# Shaping a minibinder for a Streptomyces response regulator

A lysine on a loop, close to a pair of aspartates, marks the binding site on this target, a response regulator receiver domain-containing protein from Streptomyces. The binder is a helical miniprotein of 71 residues.

Target sequence: MRCLIVDDCPDFLRAAQCLLTGQGIEVVGMASDSAQALRQAEQLKPDVALVDIDLGGECGLELVGRMRLETGPPPPLVILVSVHAEEEYTGMIEESAAAGFLAKTALSGNAIRALLAEANEDHRESSIIWPPER

Starting binder: SAEEMFTEAMHPYILVAELAQKDAVLNRAFREEMARFDLERLTPEQTEEMLRILKRLLKEYRERMRKRKGQ

The two are predicted to dock like this:
Amino acid sequence: MRCLIVDDCPDFLRAAQCLLTGQGIEVVGMASDSAQALRQAEQLKPDVALVDIDLGGECGLELVGRMRLETGPPPPLVILVSVHAEEEYTGMIEESAAAGFLAKTALSGNAIRALLAEANEDHRESSIIWPPER
Amino acid sequence: SAEEMFTEAMHPYILVAELAQKDAVLNRAFREEMARFDLERLTPEQTEEMLRILKRLLKEYRERMRKRKGQ
């Protein structure tokens, strides 16, 4: 599984990279703003992108939509992350194109895999992971 | 297990790092205390020490925030 991490906190980028790599997830890139994220998603073709909702002066919820429209095919599946609880974003996450949400303090490879498994079971019309690239 | 201990230490690490972006006192302490740790090469003993330090930094941070709100 190839992962892009999008966050404006360098210490989070490093810690998440170490954590996920140790759990069998390849971190193929790290981006600190929307422009970097979109460019890397297109160039690196990650399977999944972890996107911080609070991306400095930018909004990760908006970046999800842009990734779906401006990258791929296929665009990465996006998991939104935050230090804040999911309850603070109720409705906004569900209305987004994101595959799910993880609190940064609950980040793990297993949590990512579970969300992607759920997303694939529910995607009858979305082919973000499907069809496979040849 | 060592993998479980590392995962458990990374969550407090992430939390303190995020809080430190917005608090200069915490940021200085975090930088000073974490400088000796290489996240890619932590021993179990170093992971335990790092976790103990992070818990102390969080406790100190929370006490400062409580005093501000208690004014």
């Amino acid at each position: 599984m190839r992962c892009l991490i999008v966050d404006d906190c360098p210490d989070f980028l490093r810690a998440a990279q170490c954590l996920l790599t140790g759990q069998g997830i390849e971190v193929v890139g790290m981006a600190s703003d929307s422009a970097q994220a979109l460019r890397q998603a297109e160039q690196l073709k990650p399977d999944v992108a972890l996107v911080d909702i609070d991306l400095g002066g930018e909004c990760g919820l908006e970046l999800v939509g842009r990734m779906r429209l401006e990258t791929g095919p296929p665009p990465p599946l996006v998991i939104l992350v935050s230090v804040h609880a999911e309850e603070e974003y109720t409705g906004m996450i569900e209305e987004s194109a994101a595959a799910g949400f993880l609190a940064k303090t609950a980040l793990s490879g297993n949590a990512i895999r579970a969300l992607l498994a759920e997303a694939n079971e529910d995607h009858r019309e979305s082919s973000i992971i499907w069809p496979p690239e040849r | 297990s060592a993998e479980e201990m590392f995962t458990e230490a990374m969550h407090p690490y992430i939390l303190v790092a995020e809080l430190a972006q917005k608090d200069a006192v915490l940021n200085r302490a975090f930088r000073e205390e974490m400088a000796r740790f290489d996240l890619e090469r932590l021993t179990p003993e170093q992971t335990e020490e790092m976790l103990r330090i992070l818990k102390r930094l969080l406790k100190e941070y929370r006490e400062r925030m409580r005093k501000r709100k208690g004014q």

The target's lysine is Lys104, and its neighbours are Asp7 and Asp52. Alongside, a target helix presents Asp11, Phe12, Arg14, Ala15, Cys18, Leu19 and Gln23. The binder meets this surface mainly with its first helix, assisted by its second helix and a loop.

Every structure and outcome here is a computed prediction, untested by experiment. Each trial mutates the best design so far and is judged against it.

## Trial 1

Problem: What do V25I, in the binder's second helix, and E45G, in its third, do together?

Solution: Predicted affinity is about the same, and neither is kept. One adds bulk and the other removes a charge, but neither position holds a lasting contact with the target before or after.

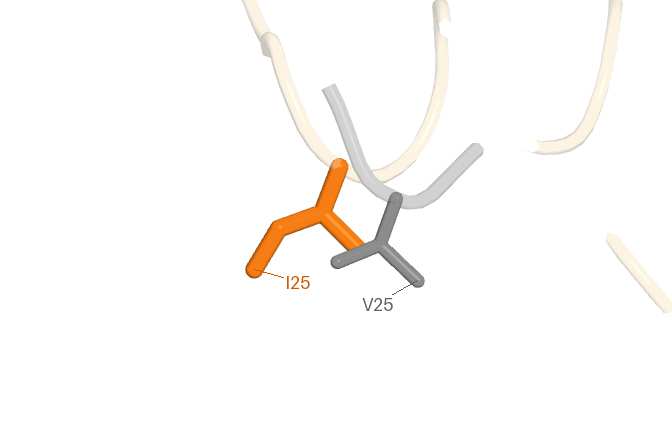
V25I has no target residue close enough to draw; close-ups show old side chains in gray, new ones in orange and target residues in blue. Dashes in these pictures mark polar contacts in a single prediction; a bond that most other predictions lack is treated as absent in the text.

## Trial 2

Problem: E40K reverses a charge in the binder's loop. What follows?

Solution: The modelled interface is about as good as before, so Glu40 stays. Its salt bridge to the target's Arg14 gives way to a lysine that only grazes Gln17 and Cys18, while the binder's Arg31 now lies near the like-charged Arg14. The bridge apparently contributes little.

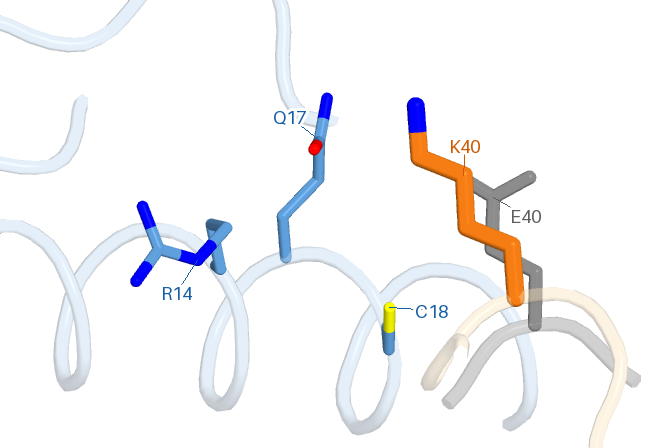
E40K with target residues Arg14, Gln17 and Cys18.

## Trial 3

Problem: How does L39F, in the same loop, affect the design?

Solution: It is expected to hurt and is dropped. Leu39 rests against the target's Arg14 and Ala15, whereas phenylalanine lies against Arg14 and Cys18. The flat ring may be unable to settle beside the small alanine as leucine does.

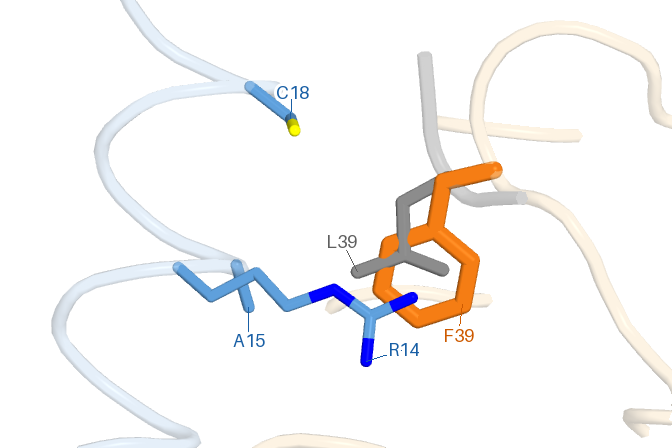
L39F with target residues Arg14, Ala15 and Cys18.

## Trial 4

Problem: F6Y adds a hydroxyl to a ring in the binder's first helix. What is the effect?

Solution: Predicted affinity increases, and this becomes the best design so far. Phe6 leans on the target's Cys18, while Tyr6 lies against Leu19. The hydroxyl has no evident hydrogen-bond partner, so the gain may come from placing the ring on a larger hydrophobic side chain.

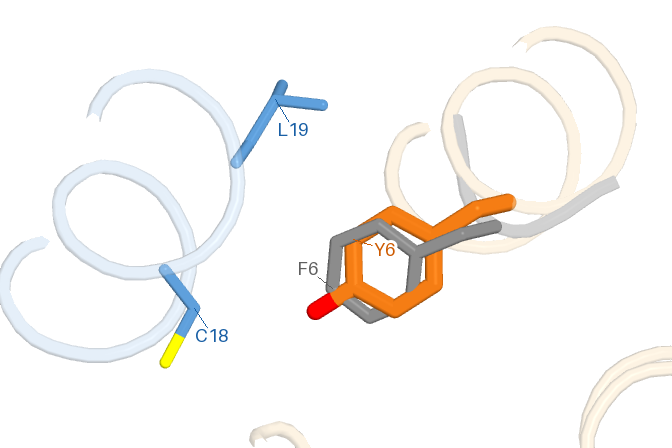
F6Y with target residues Cys18 and Leu19.

## Trial 5

Problem: What comes of pairing Q21N in the first helix with F30R in the second?

Solution: The modelled interface deteriorates sharply, and both are discarded. Gln21 hydrogen-bonds to the backbone of the target's Asp8 and rests on Cys9; the shorter asparagine only brushes Cys9. Arg30 replaces phenylalanine's packing against the target's Asp11 with a salt bridge, but the binder's Arg31 loses its own bridge to that aspartate.

The new charge pair thus seems merely to displace an old one, and added contact between the binder's Leu15 and the target's Thr105 does not compensate. Either mutation could be responsible.

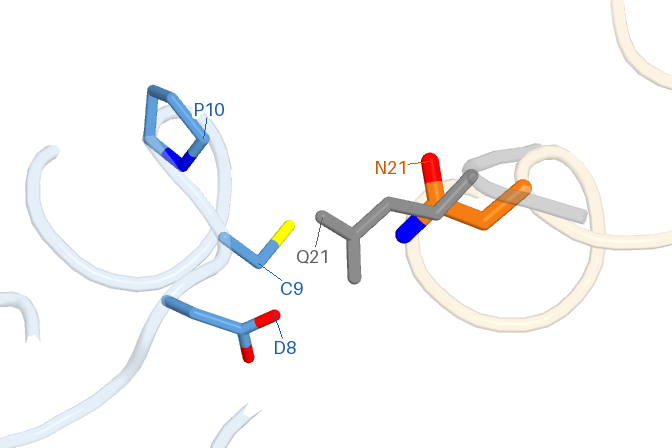
Q21N with target residues Asp8, Cys9 and Pro10.

## Trial 6

Problem: What does K69N do near the end of the binder's third helix?

Solution: Predicted affinity hardly moves, and Lys69 remains. Neither side chain engages the target, which probably explains why the lost charge goes unnoticed.

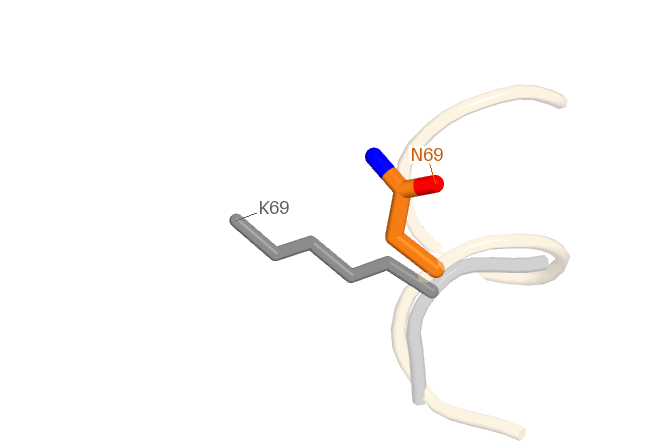
K69N, with no target residue near enough to show.

## Trial 7

Problem: A24P puts proline in the binder's second helix. How does the design respond?

Solution: It is expected to bind about as well, and Ala24 stays. Neither residue makes steady contact with the target. Proline often disrupts helices, but this spot appears to accommodate it.

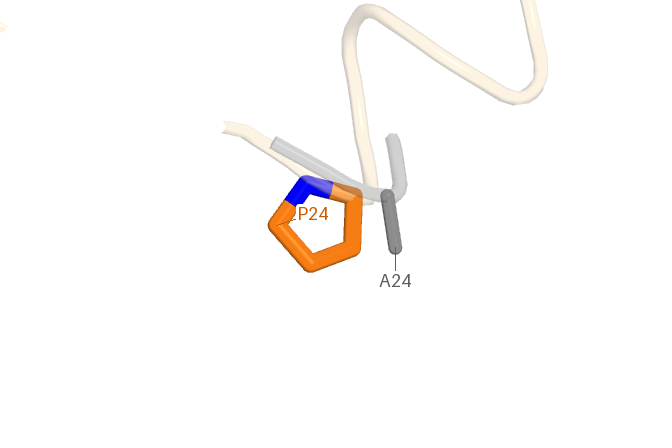
A24P, with no target residue in drawing range.

## Trial 8

Problem: What happens when E18L and K22Y replace two charges in the first helix?

Solution: The result is expected to be a much weaker binder and is set aside. Glu18 forms a salt bridge with the target's Lys104 and touches Cys9 and Val83, though it sits near the like-charged Asp7 and Asp52. Lys22 pairs with the target's Asp54.

The mutant cannot be placed reliably on the target, so its contacts are unknown. Bulky, largely nonpolar side chains may suit this charged patch poorly, but their separate effects cannot be told apart.

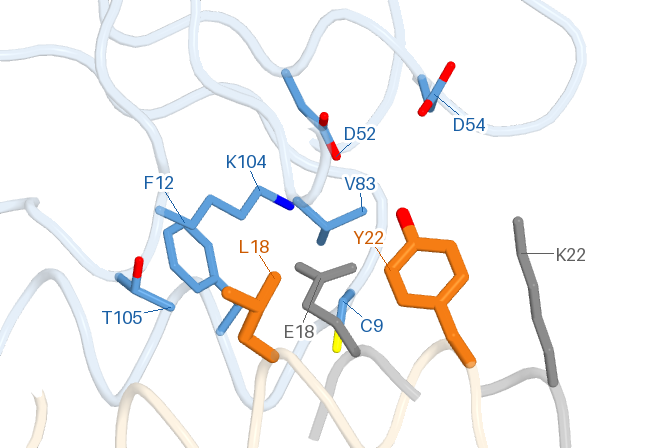
E18L and K22Y with target residues Cys9, Phe12, Asp52, Asp54, Val83, Lys104 and Thr105.

## Trial 9

Problem: How does the binder fare with a smaller loop residue, L39V?

Solution: Predicted affinity decreases, so leucine is retained. Leu39 now sits against the target's Ala15 and Cys18, while valine only skims Arg14 and Cys18, probably for lack of reach. New contacts from the binder's Leu15 to Thr105 and from its Glu40 to Cys18 do not make up the loss.

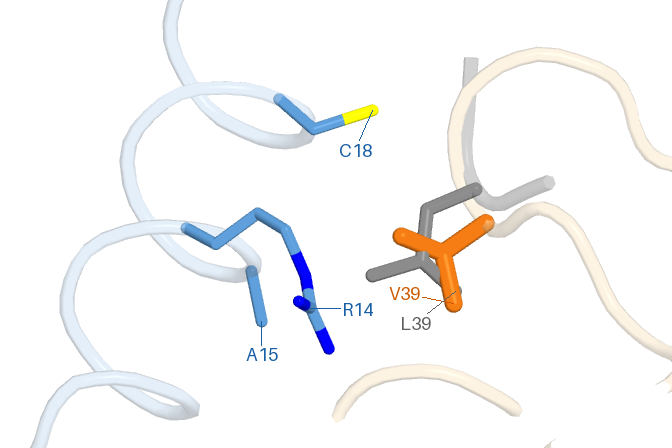
L39V with target residues Arg14, Ala15 and Cys18.

## Trial 10

Problem: What is the joint effect of E3Q and H11M in the first helix?

Solution: The pair is expected to hurt badly and is not kept. Glu3 only grazes the target's Gln23, and Gln3 drifts out of contact. His11 hydrogen-bonds to the backbone of the target's Thr105 and Leu107 and nestles against Thr105 and Ala106. Methionine cannot supply those bonds and keeps only the Thr105 contact.

The binder's Tyr13 gains contact with Asp11, but its Tyr6 leaves Leu19, its Thr7 loses a hydrogen bond to Gln23, and its Leu39 leaves Cys18. Losing a histidine anchor could explain this wider loosening, although H11M is not tested alone.

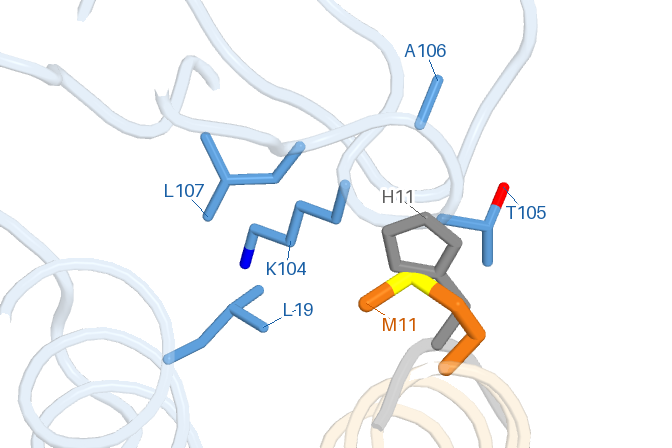
H11M with target residues Leu19, Lys104, Thr105, Ala106 and Leu107.

## Trial 11

Problem: How does M10I in the first helix combine with E40G in the loop?

Solution: The modelled interface improves, and both are carried forward. Met10 contacts the target's Ala15, whereas Ile10 meets Leu19. Glu40 by now only brushes Arg14 and Cys18, and glycine just skims Cys18. The binder's Tyr13 also settles against Asp11.

A stiffer, branched side chain may fit the hydrophobic patch better, or glycine may relax the loop. The credit belongs to the pair.

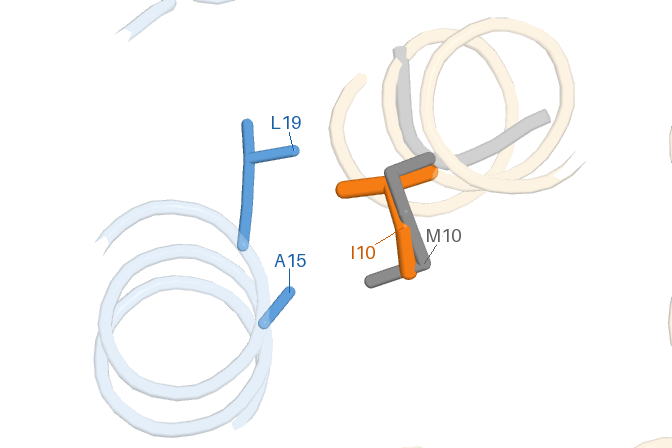
M10I with target residues Ala15 and Leu19.

## Trial 12

Problem: What does P12A do within the first helix?

Solution: It is expected to help and joins the best design so far. Neither residue holds a contact with the target, but the binder's Ile10 now also reaches Ala15, and its Tyr13 gains a hydrogen bond to Asp11. Alanine restores the backbone NH that proline lacks, plausibly letting a more regular helix seat its side chains better.

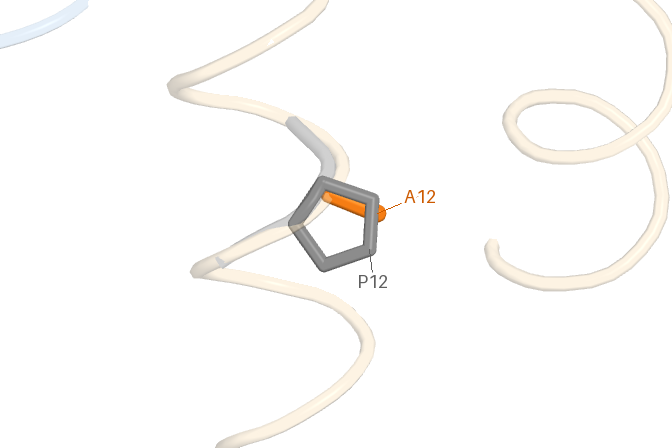
P12A, with no target residue close enough to appear.

## Trial 13

Problem: Y13F removes a hydroxyl from the first helix. What is the result?

Solution: Predicted affinity is essentially unchanged, and Tyr13 stays. Phenylalanine gives up the hydrogen bond to the target's Asp11 but still covers Asp11 and Ala15. That bond therefore seems dispensable and is unlikely to explain the previous gain by itself.

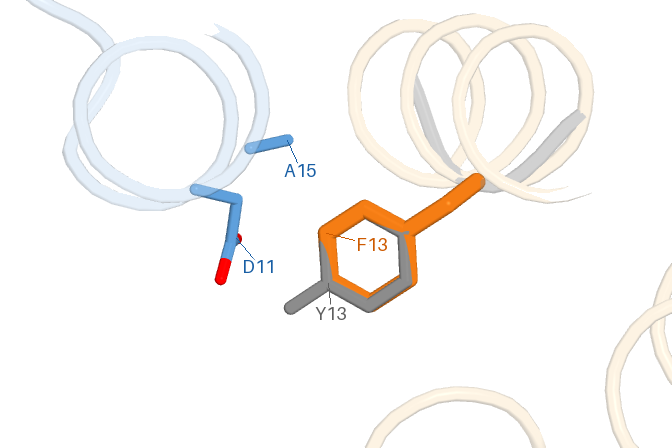
Y13F with target residues Asp11 and Ala15.

## Trial 14

Problem: What does G40A do in the loop?

Solution: The modelled interface holds level, and Gly40 remains. Glycine lightly touches the target's Arg14 and Cys18, and alanine only Cys18. The loop does not appear to need glycine's special flexibility.

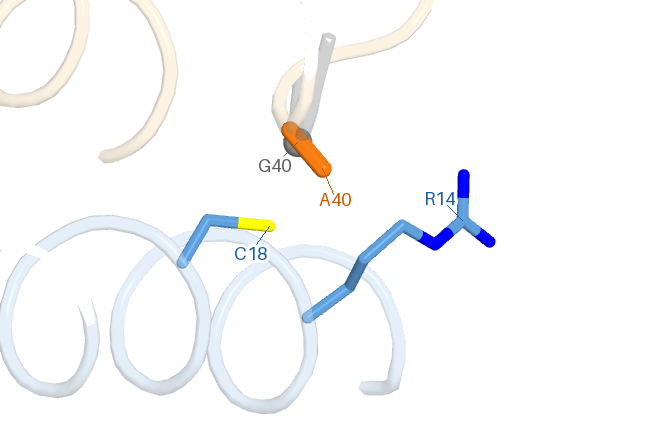
G40A with target residues Arg14 and Cys18.

## Trial 15

Problem: How does a polar ring in the loop, L39H, perform?

Solution: Predicted affinity decreases steeply, and Leu39 is kept. Histidine retains contact with the target's Cys18 but loses Ala15, as phenylalanine and valine do. Its polarity may add a further cost on this nonpolar patch.

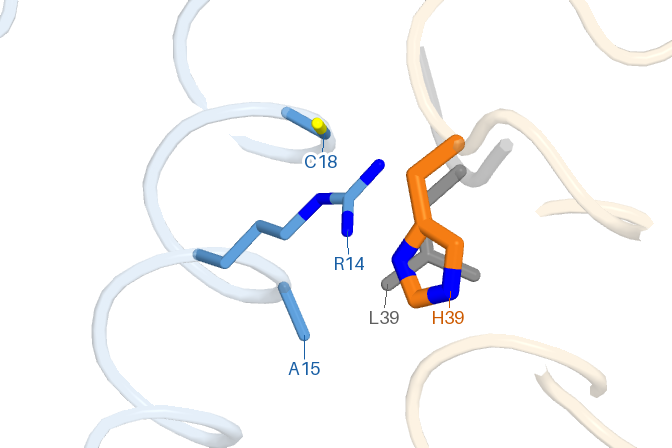
L39H with target residues Arg14, Ala15 and Cys18.

## Trial 16

Problem: What follows from E18S in the first helix?

Solution: The design is expected to be neither a stronger nor a weaker binder, so Glu18 stays. Serine still touches the target's Val83, but loses both the packing and the salt bridge with Lys104. It also removes a negative charge near Asp7 and Asp52, and these effects may cancel. Loss of that bridge alone is thus an unlikely explanation for trial 8.

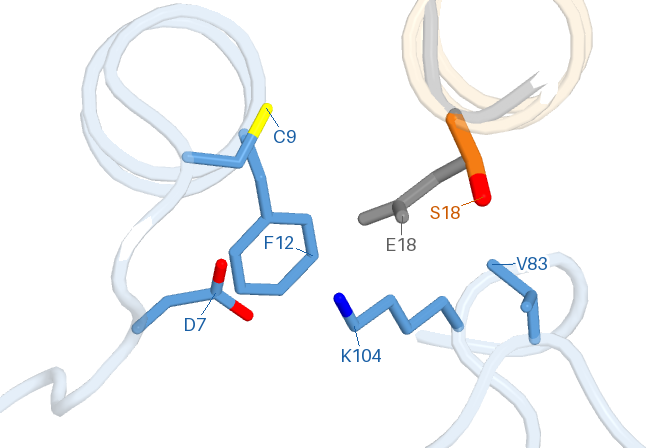
E18S with target residues Asp7, Cys9, Phe12, Val83 and Lys104.

## The final design

The best design overall comes from trial 12 and carries F6Y, M10I, P12A and E40G. Its interface is modelled with confidence, and it is expected to be a much stronger binder than the starting design.

Final binder: SAEEMYTEAIHAYILVAELAQKDAVLNRAFREEMARFDLGRLTPEQTEEMLRILKRLLKEYRERMRKRKGQ

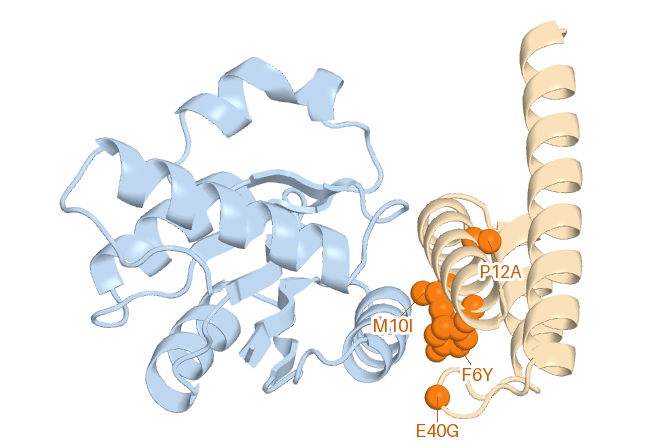
The final complex, with the target in pale blue, the binder in pale orange and side chains that differ from the start as orange spheres.

## What this target wants

The predictions favor hydrophobic cover for the target's Ala15, Cys18 and Leu19, supplied by the binder's Tyr6, Ile10 and Leu39. Leucine at 39 outperforms the smaller and the ring-shaped alternatives tried. Binder Ile14 sits against Phe12, Ala15 and Lys104, though it is never varied. Either tyrosine or phenylalanine serves at 13, and alanine is preferred to proline at 12.

Around this core, the models favor keeping the binder's polar contacts: His11 with the backbone of Thr105 and Leu107, Thr7 with Gln23, Gln21 beside Cys9, and Arg31 with Asp11. The evidence for these comes only from paired mutations. Binder position 18 accepts glutamate or serine, and position 40 is permissive.

The predictions argue against replacing Leu39, putting bulky nonpolar residues at both 18 and 22, or combining a shorter side chain at 21 with an arginine at 30 that competes for the target's Asp11.